Client: The target is an acyl carrier protein from Raoultibacter. Its sequence is: MTNKELYEAVFMDALDLVDRKALQGLEFQGHPNWDSVGHMQLISALEDAFDITIDPDDMIGLASYEKGQEIVRRYGIEL

My starting binder is a nanobody: EVQLVESGGGLVQAGGSLRLFCAASGFEDDSRFAAWLRQAPGKRREWVALIRGDTSTAYADSVKDRFTISRDNAKNTVSLQMNSLKPEDTAIYFCARFKDIIELLWGQGTQVTVSS

Backbone model:
């Protein structure tokens, strides 16, 4: 499994999404499952999947699927 | 038995202060972040403050510079100091912590009511 595929899978599992098309352009609070609770679960799932520790400022900045890719890359993960 | 209990809520006048506490029992391994969230009537639950470790914090813009989240590892508690309270801060406040990598826990909430 590539890191890109893992990132997709983590987003879908943590936010209980069934359609990969929902990921493109997905934003915090732009989907009912990505609310504050879903956000905390997503952050924890990303940290576990990639063995990284995301700072609180980056947690807040992780406000879209695409922005999350940029943030995860900053922690040394090649996506 | 694993539990999270929020306390410290109450009725306070605008401009006042309140300190909330989140006590955890039945687990101590908290390498993940913890948070305070709130839910006002008719609104969805929103995050208020996040903490990782003892100094890494972030706040919602609506509470920045007024609220302070802190952690006391010796007492296994997470606290929220709320200053300069406004009527719009009226909500049920929930503490959220991770029991382990995946399991997110929260308590029953504590009511904060700010009168004008």
């Amino acid at each position: 499994m590539t890191n890109k595929e893992l990132y997709e899978a983590v987003f879908m599992d943590a936010l209980d999404l069934v359609d990969r098309k929902a990921l493109q352009g997905l934003e915090f609070q732009g989907h009912p499952n990505w609310d504050s609770v879903g956000h905390m679960q997503l952050i924890s799932a990303l940290e576990d999947a990639f063995d990284i520790t995301i700072d609180p400022d980056d947690m807040i900045g992780l406000a879209s699927y695409e922005k999350g890719q940029e943030i995860v890359r900053r922690y040394g993960i090649e996506l | 038995e694993v539990q999270l209990v929020e306390s410290g809520g109450g009725l306070v006048q605008a401009g006042g202060s309140l300190r909330l506490f989140c006590a955890a029992s039945g687990f101590e391994d908290d390498s993940r972040f913890a948070a305070w969230l709130r839910q006002a009537p008719g609104k969805r639950r929103e995050w208020v403050a996040l903490i990782r470790g003892d100094t890494s914090t972030a706040y919602a813009d609506s509470v920045k510079d007024r609220f302070t989240i802190s952690r006391d590892n010796a007492k296994n508690t997470v606290s929220l100091q709320m200053n300069s309270l406004k009527p719009e801060d009226t909500a049920i406040y929930f503490c959220a912590r991770f029991k382990d990598i995946i399991e997110l826990l929260w308590g029953q909430g504590t009511q904060v009511t700010v009168s004008s």

What does the site look like?

Consultant: It is mostly helical, with hydrophobic target residues M40, I43, M59 and I60 and acidic E47 and D48. Numbering runs sequentially along each chain, not by an antibody scheme. All structures and binding changes here are computed predictions, not observations. Each mutant is built on and compared with the best design so far, the template.

Client: Do R32→Y, T57→F and D100→Q together improve or spoil binding?

Consultant: They are predicted to spoil it badly, and the template stays. In CDR1, R32 forms a salt bridge with target E47 that tyrosine cannot make, while the binder's T57 and D100 contribute little contact. With no reliable pose, the cause is uncertain.

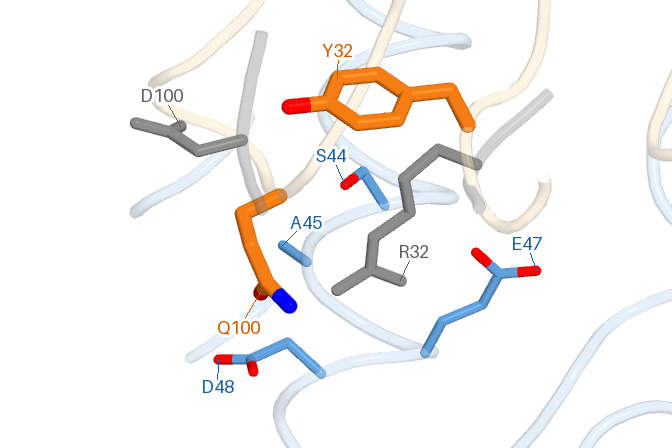
D100→Q and R32→Y overlaid on the template's pose near target S44, E47 and D48, with old side chains gray, new ones orange and target residues blue. Each close-up shows one of several predicted models, with close polar atoms joined by dashes; only those that persist from model to model count as bonds in the text.

Client: If the template acquires F98→N, which way does binding move?

Consultant: Downward, most likely. In CDR3, F98 rests against target M40 and S44, whereas asparagine holds no lasting contact, and the binder's F33 also loses target I43. A small polar group probably cannot replace the ring's cover over methionine.

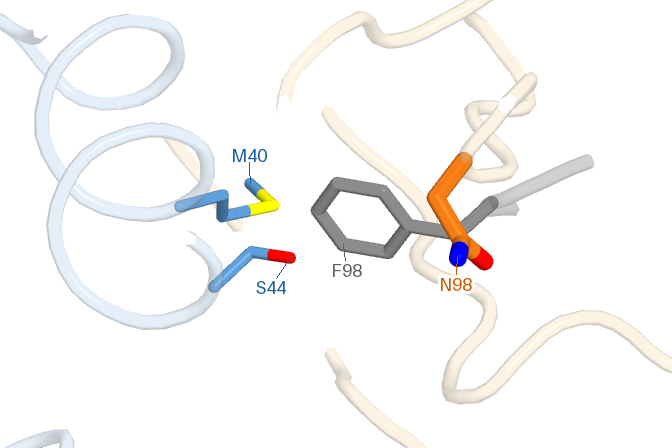
F98→N near target M40 and S44.

Client: What is the expected outcome of R52→P, I101→K and L104→T?

Consultant: Probably much weaker binding, with no dependable pose. In CDR2, R52 pairs with target E47, touches T53 and P56, and hydrogen-bonds to the I54 backbone; proline offers neither charge nor donor. In CDR3, I101 contacts target S44 and D48, and L104 meets M40, so several contacts are at stake together.

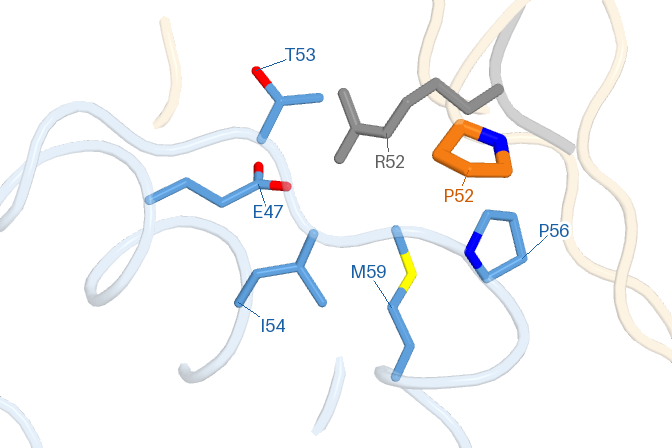
R52→P overlaid on the template's pose near target E47, T53, I54 and P56.

Client: Is F33→W likely to make the binder stickier?

Consultant: No, likely less sticky. In CDR1, F33 nestles among target M40, I43 and M59. Tryptophan keeps both methionines but loses I43, suggesting that the larger ring fits less well.

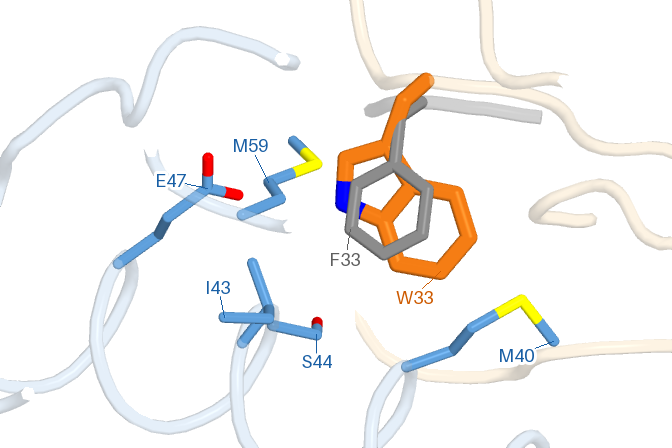
F33→W among target M40, I43 and M59.

Client: Would L50→N disrupt binding?

Consultant: Yes, severely, by prediction. In CDR2, L50 lies against target M59. The mutant has no trustworthy pose, but a polar amide is plausibly a poor partner for that greasy side chain.

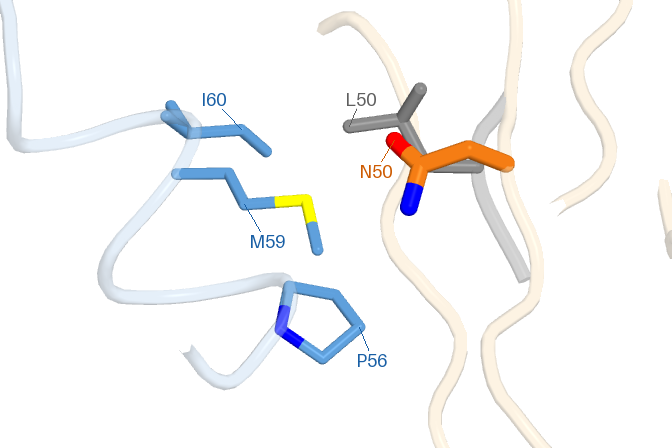
L50→N overlaid on the template's pose near target P56, M59 and I60.

Client: Do R32→Y, F33→A and L104→Y help or hurt?

Consultant: They are expected to hurt greatly, and the complex is left unresolved. Tyrosine removes the charge facing target E47, alanine removes the ring amid M40, I43 and M59, and another M40 contact gets bulkier. No single mutation can be blamed.

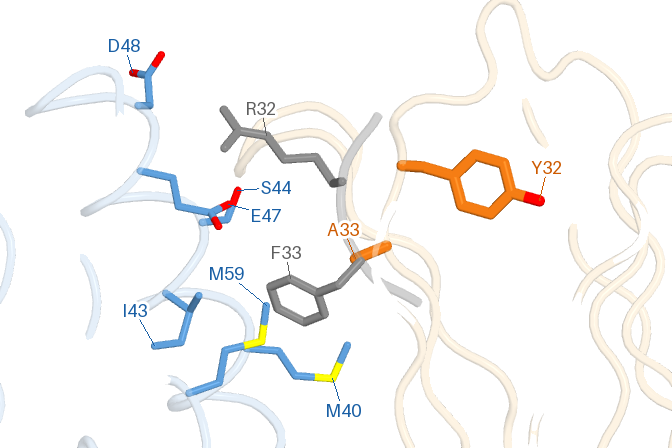
F33→A and R32→Y near target M40, I43, E47 and M59.

Client: With T57→F, D100→Q and I101→R, where would binding go?

Consultant: Upward, most likely, and this becomes the template. R101 keeps isoleucine's backbone hydrogen bond to target S44 and its contact with D48, adding a salt bridge to that acid. The binder's F57 only grazes target P56, and Q100 has no stable partner. Framework R44 also gains bonds to target P32 and D35. The charge pairing at target D48 is an attractive explanation, but this mutant does not isolate it.

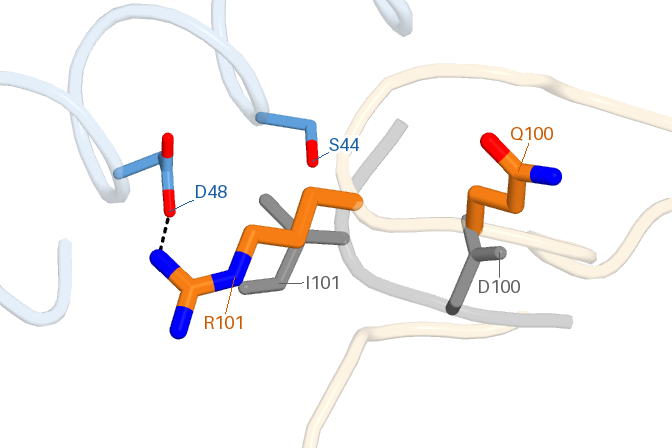
I101→R and D100→Q near target S44 and D48.

Client: What should I expect from F33→P, R52→K and F57→A?

Consultant: Probably a steep loss of binding, without a credible pose. Proline removes the ring touching target M40, I43 and M59. Lysine keeps the charge that pairs with target E47 but is shorter than arginine, and the binder's F57 has little contact to lose. Their effects cannot be separated.

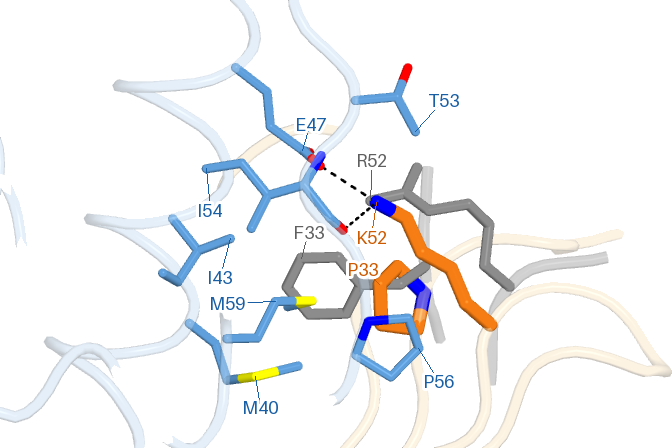
R52→K and F33→P near target M40, I43, E47 and M59.

Client: Would F57→L, F98→L and R101→Y make it stickier?

Consultant: No, likely far less sticky. Tyrosine cannot form the salt bridge with target D48, and leucine offers M40 and S44 less surface than the binder's F98 does. Either could matter, as could the change at peripheral F57, but no convincing pose emerges.

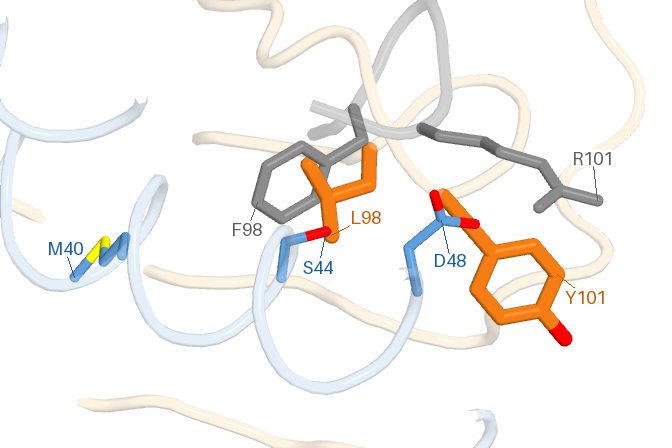
R101→Y and F98→L overlaid on the template's pose near target M40, S44 and D48.

Client: Does F33→Y disrupt binding?

Consultant: Yes, the predicted disruption is large. Tyrosine hydrogen-bonds to target E47 and keeps M59, but gives up M40 and I43, while the binder's R32 loses its salt bridge to E47. The hydroxyl seems to draw the ring away from its hydrophobic seat, so a new hydrogen bond can be a poor trade.

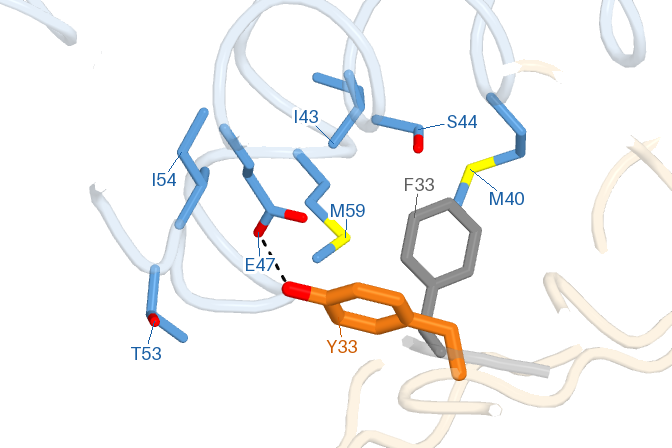
F33→Y near target M40, I43, E47 and M59.

Client: Does R101→L improve binding or spoil it?

Consultant: It is predicted to spoil it. The backbone hydrogen bond to target S44 survives, but all contact with D48 goes, as does the salt bridge from binder R44 to target D35. This supports a real contribution from arginine's positive charge.

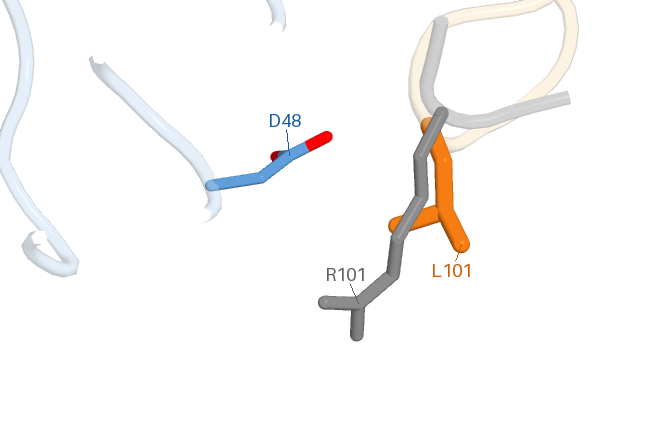
R101→L beside target D48.

Client: If the template takes L104→G, how does binding move?

Consultant: Probably nowhere, so the template stays. Glycine gives up leucine's contact with target M40, and a few other contacts lapse, while framework R45 picks up target V37. The leucine appears dispensable.

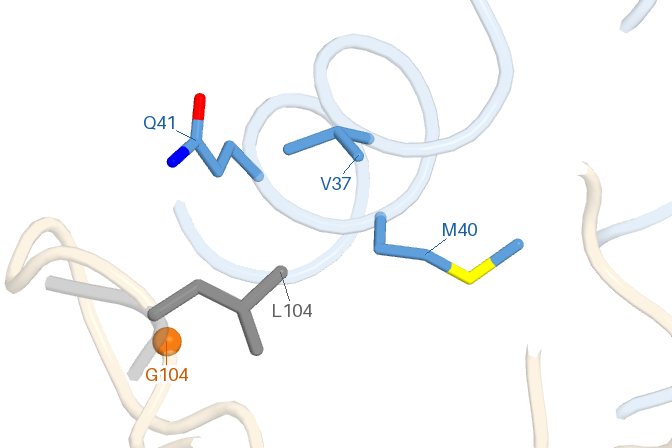
L104→G near target V37, M40 and Q41.

Client: What is the expected outcome of L104→D?

Consultant: Probably improved binding, making this the template. Aspartate exchanges the contact with target M40 for a hydrogen bond to Q41, whose amide suits a carboxylate. The contacts lost elsewhere match those lost with glycine, so the new bond plausibly explains the gain.

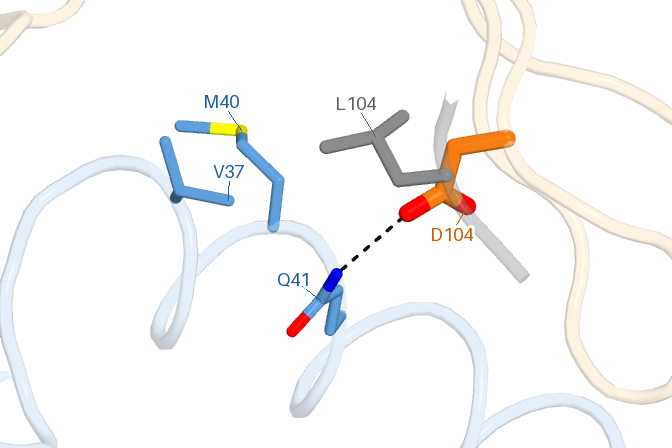
L104→D near target V37, M40 and Q41.

Client: Are R52→S, R101→L and D104→I likely to make it stickier?

Consultant: No, likely much less sticky, and the binder's placement becomes uncertain. These remove the groups bonding to target E47, D48 and Q41, respectively. R101→L is unfavorable alone, and the other two may compound that.

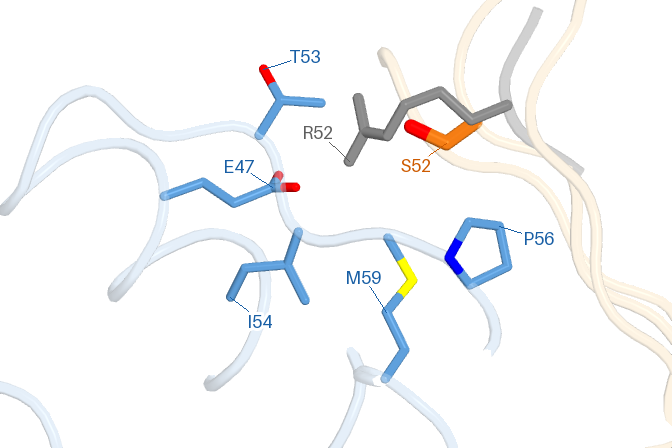
R52→S near target E47 and T53.

Client: Would R52→F, F57→I and Q100→N disrupt binding?

Consultant: Yes, heavily, in the prediction, which settles on no firm pose. Phenylalanine cannot pair with target E47. In this template Q100 lies along target S44, A45 and D48, which shorter asparagine may not reach, while F57 only brushes target P56 and D57. The individual costs are unknown.

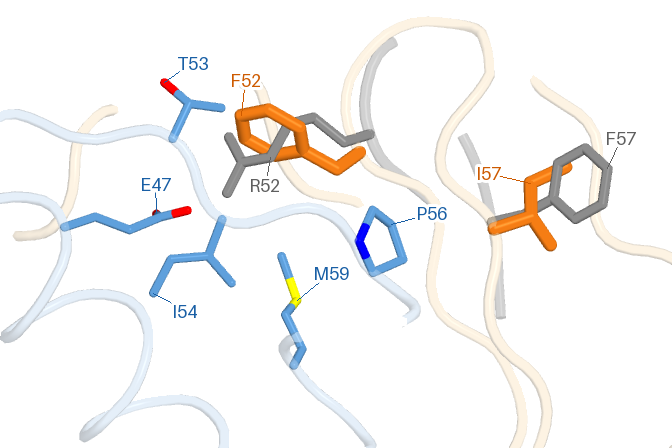
R52→F and F57→I overlaid on the template's pose near target E47, T53 and P56.

Client: Do F33→Y, R52→S and F98→V help or hurt?

Consultant: They are expected to hurt badly, with no reliable pose. F33→Y is already costly alone in an earlier template. Serine also removes the charge facing target E47, and valine shrinks the side chain covering M40 and Q41.

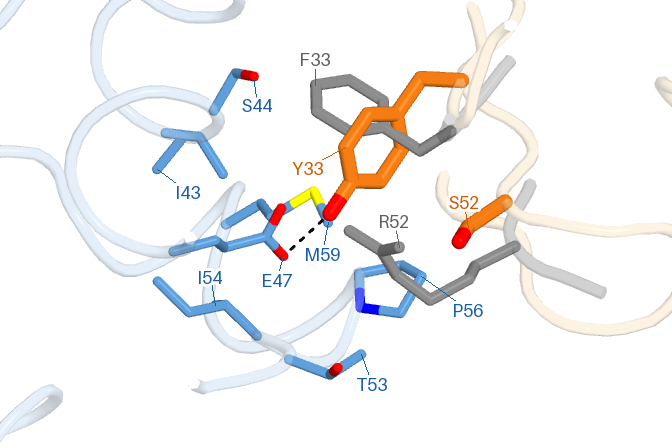
F33→Y and R52→S near target I43, E47, T53 and M59.

Client: With F33→Y, S56→T and A58→F, which way does binding go?

Consultant: Sharply downward, most likely, and the geometry is unclear. In CDR2, S56 and A58 sit against target P56, with A58 also touching I60, so larger residues might crowd them. But F33→Y could account for the loss by itself.

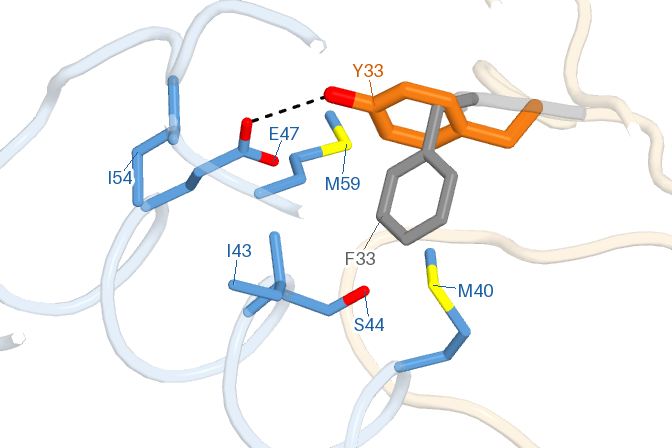
F33→Y near target M40, I43, E47 and M59.

Client: Which design comes out best overall?

Consultant: The one carrying T57→F, D100→Q, I101→R and L104→D. It is predicted to bind far better than the start, with moderate confidence in its interface: EVQLVESGGGLVQAGGSLRLFCAASGFEDDSRFAAWLRQAPGKRREWVALIRGDTSFAYADSVKDRFTISRDNAKNTVSLQMNSLKPEDTAIYFCARFKQRIEDLWGQGTQVTVSS

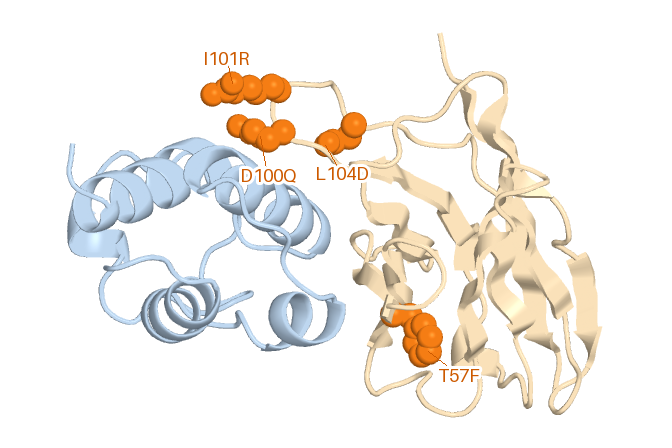
The whole final complex, target pale blue and binder pale orange, with side chains that differ from the start as orange spheres.

Client: So what does this target want from a binder?

Consultant: The predictions favor a hydrophobic center with polar partners around it. The binder's F33, L50 and F98, with framework W47, cover target M40, I43, M59 and I60. Phenylalanine suits binder position 33 better than either alternative aromatic tried.

Around that center, they favor arginine at binder position 101 for target D48 and aspartate at 104 for target Q41. The binder's R52 pairs with target E47, and framework R44 with D35. Keeping R52 looks prudent, although it is only ever changed alongside other residues.

Avoid asparagine at binder positions 50 and 98, tyrosine or tryptophan at 33, and leucine in place of R101. A polar bond looks worthwhile when it replaces a dispensable contact, and costly when it disturbs the hydrophobic center.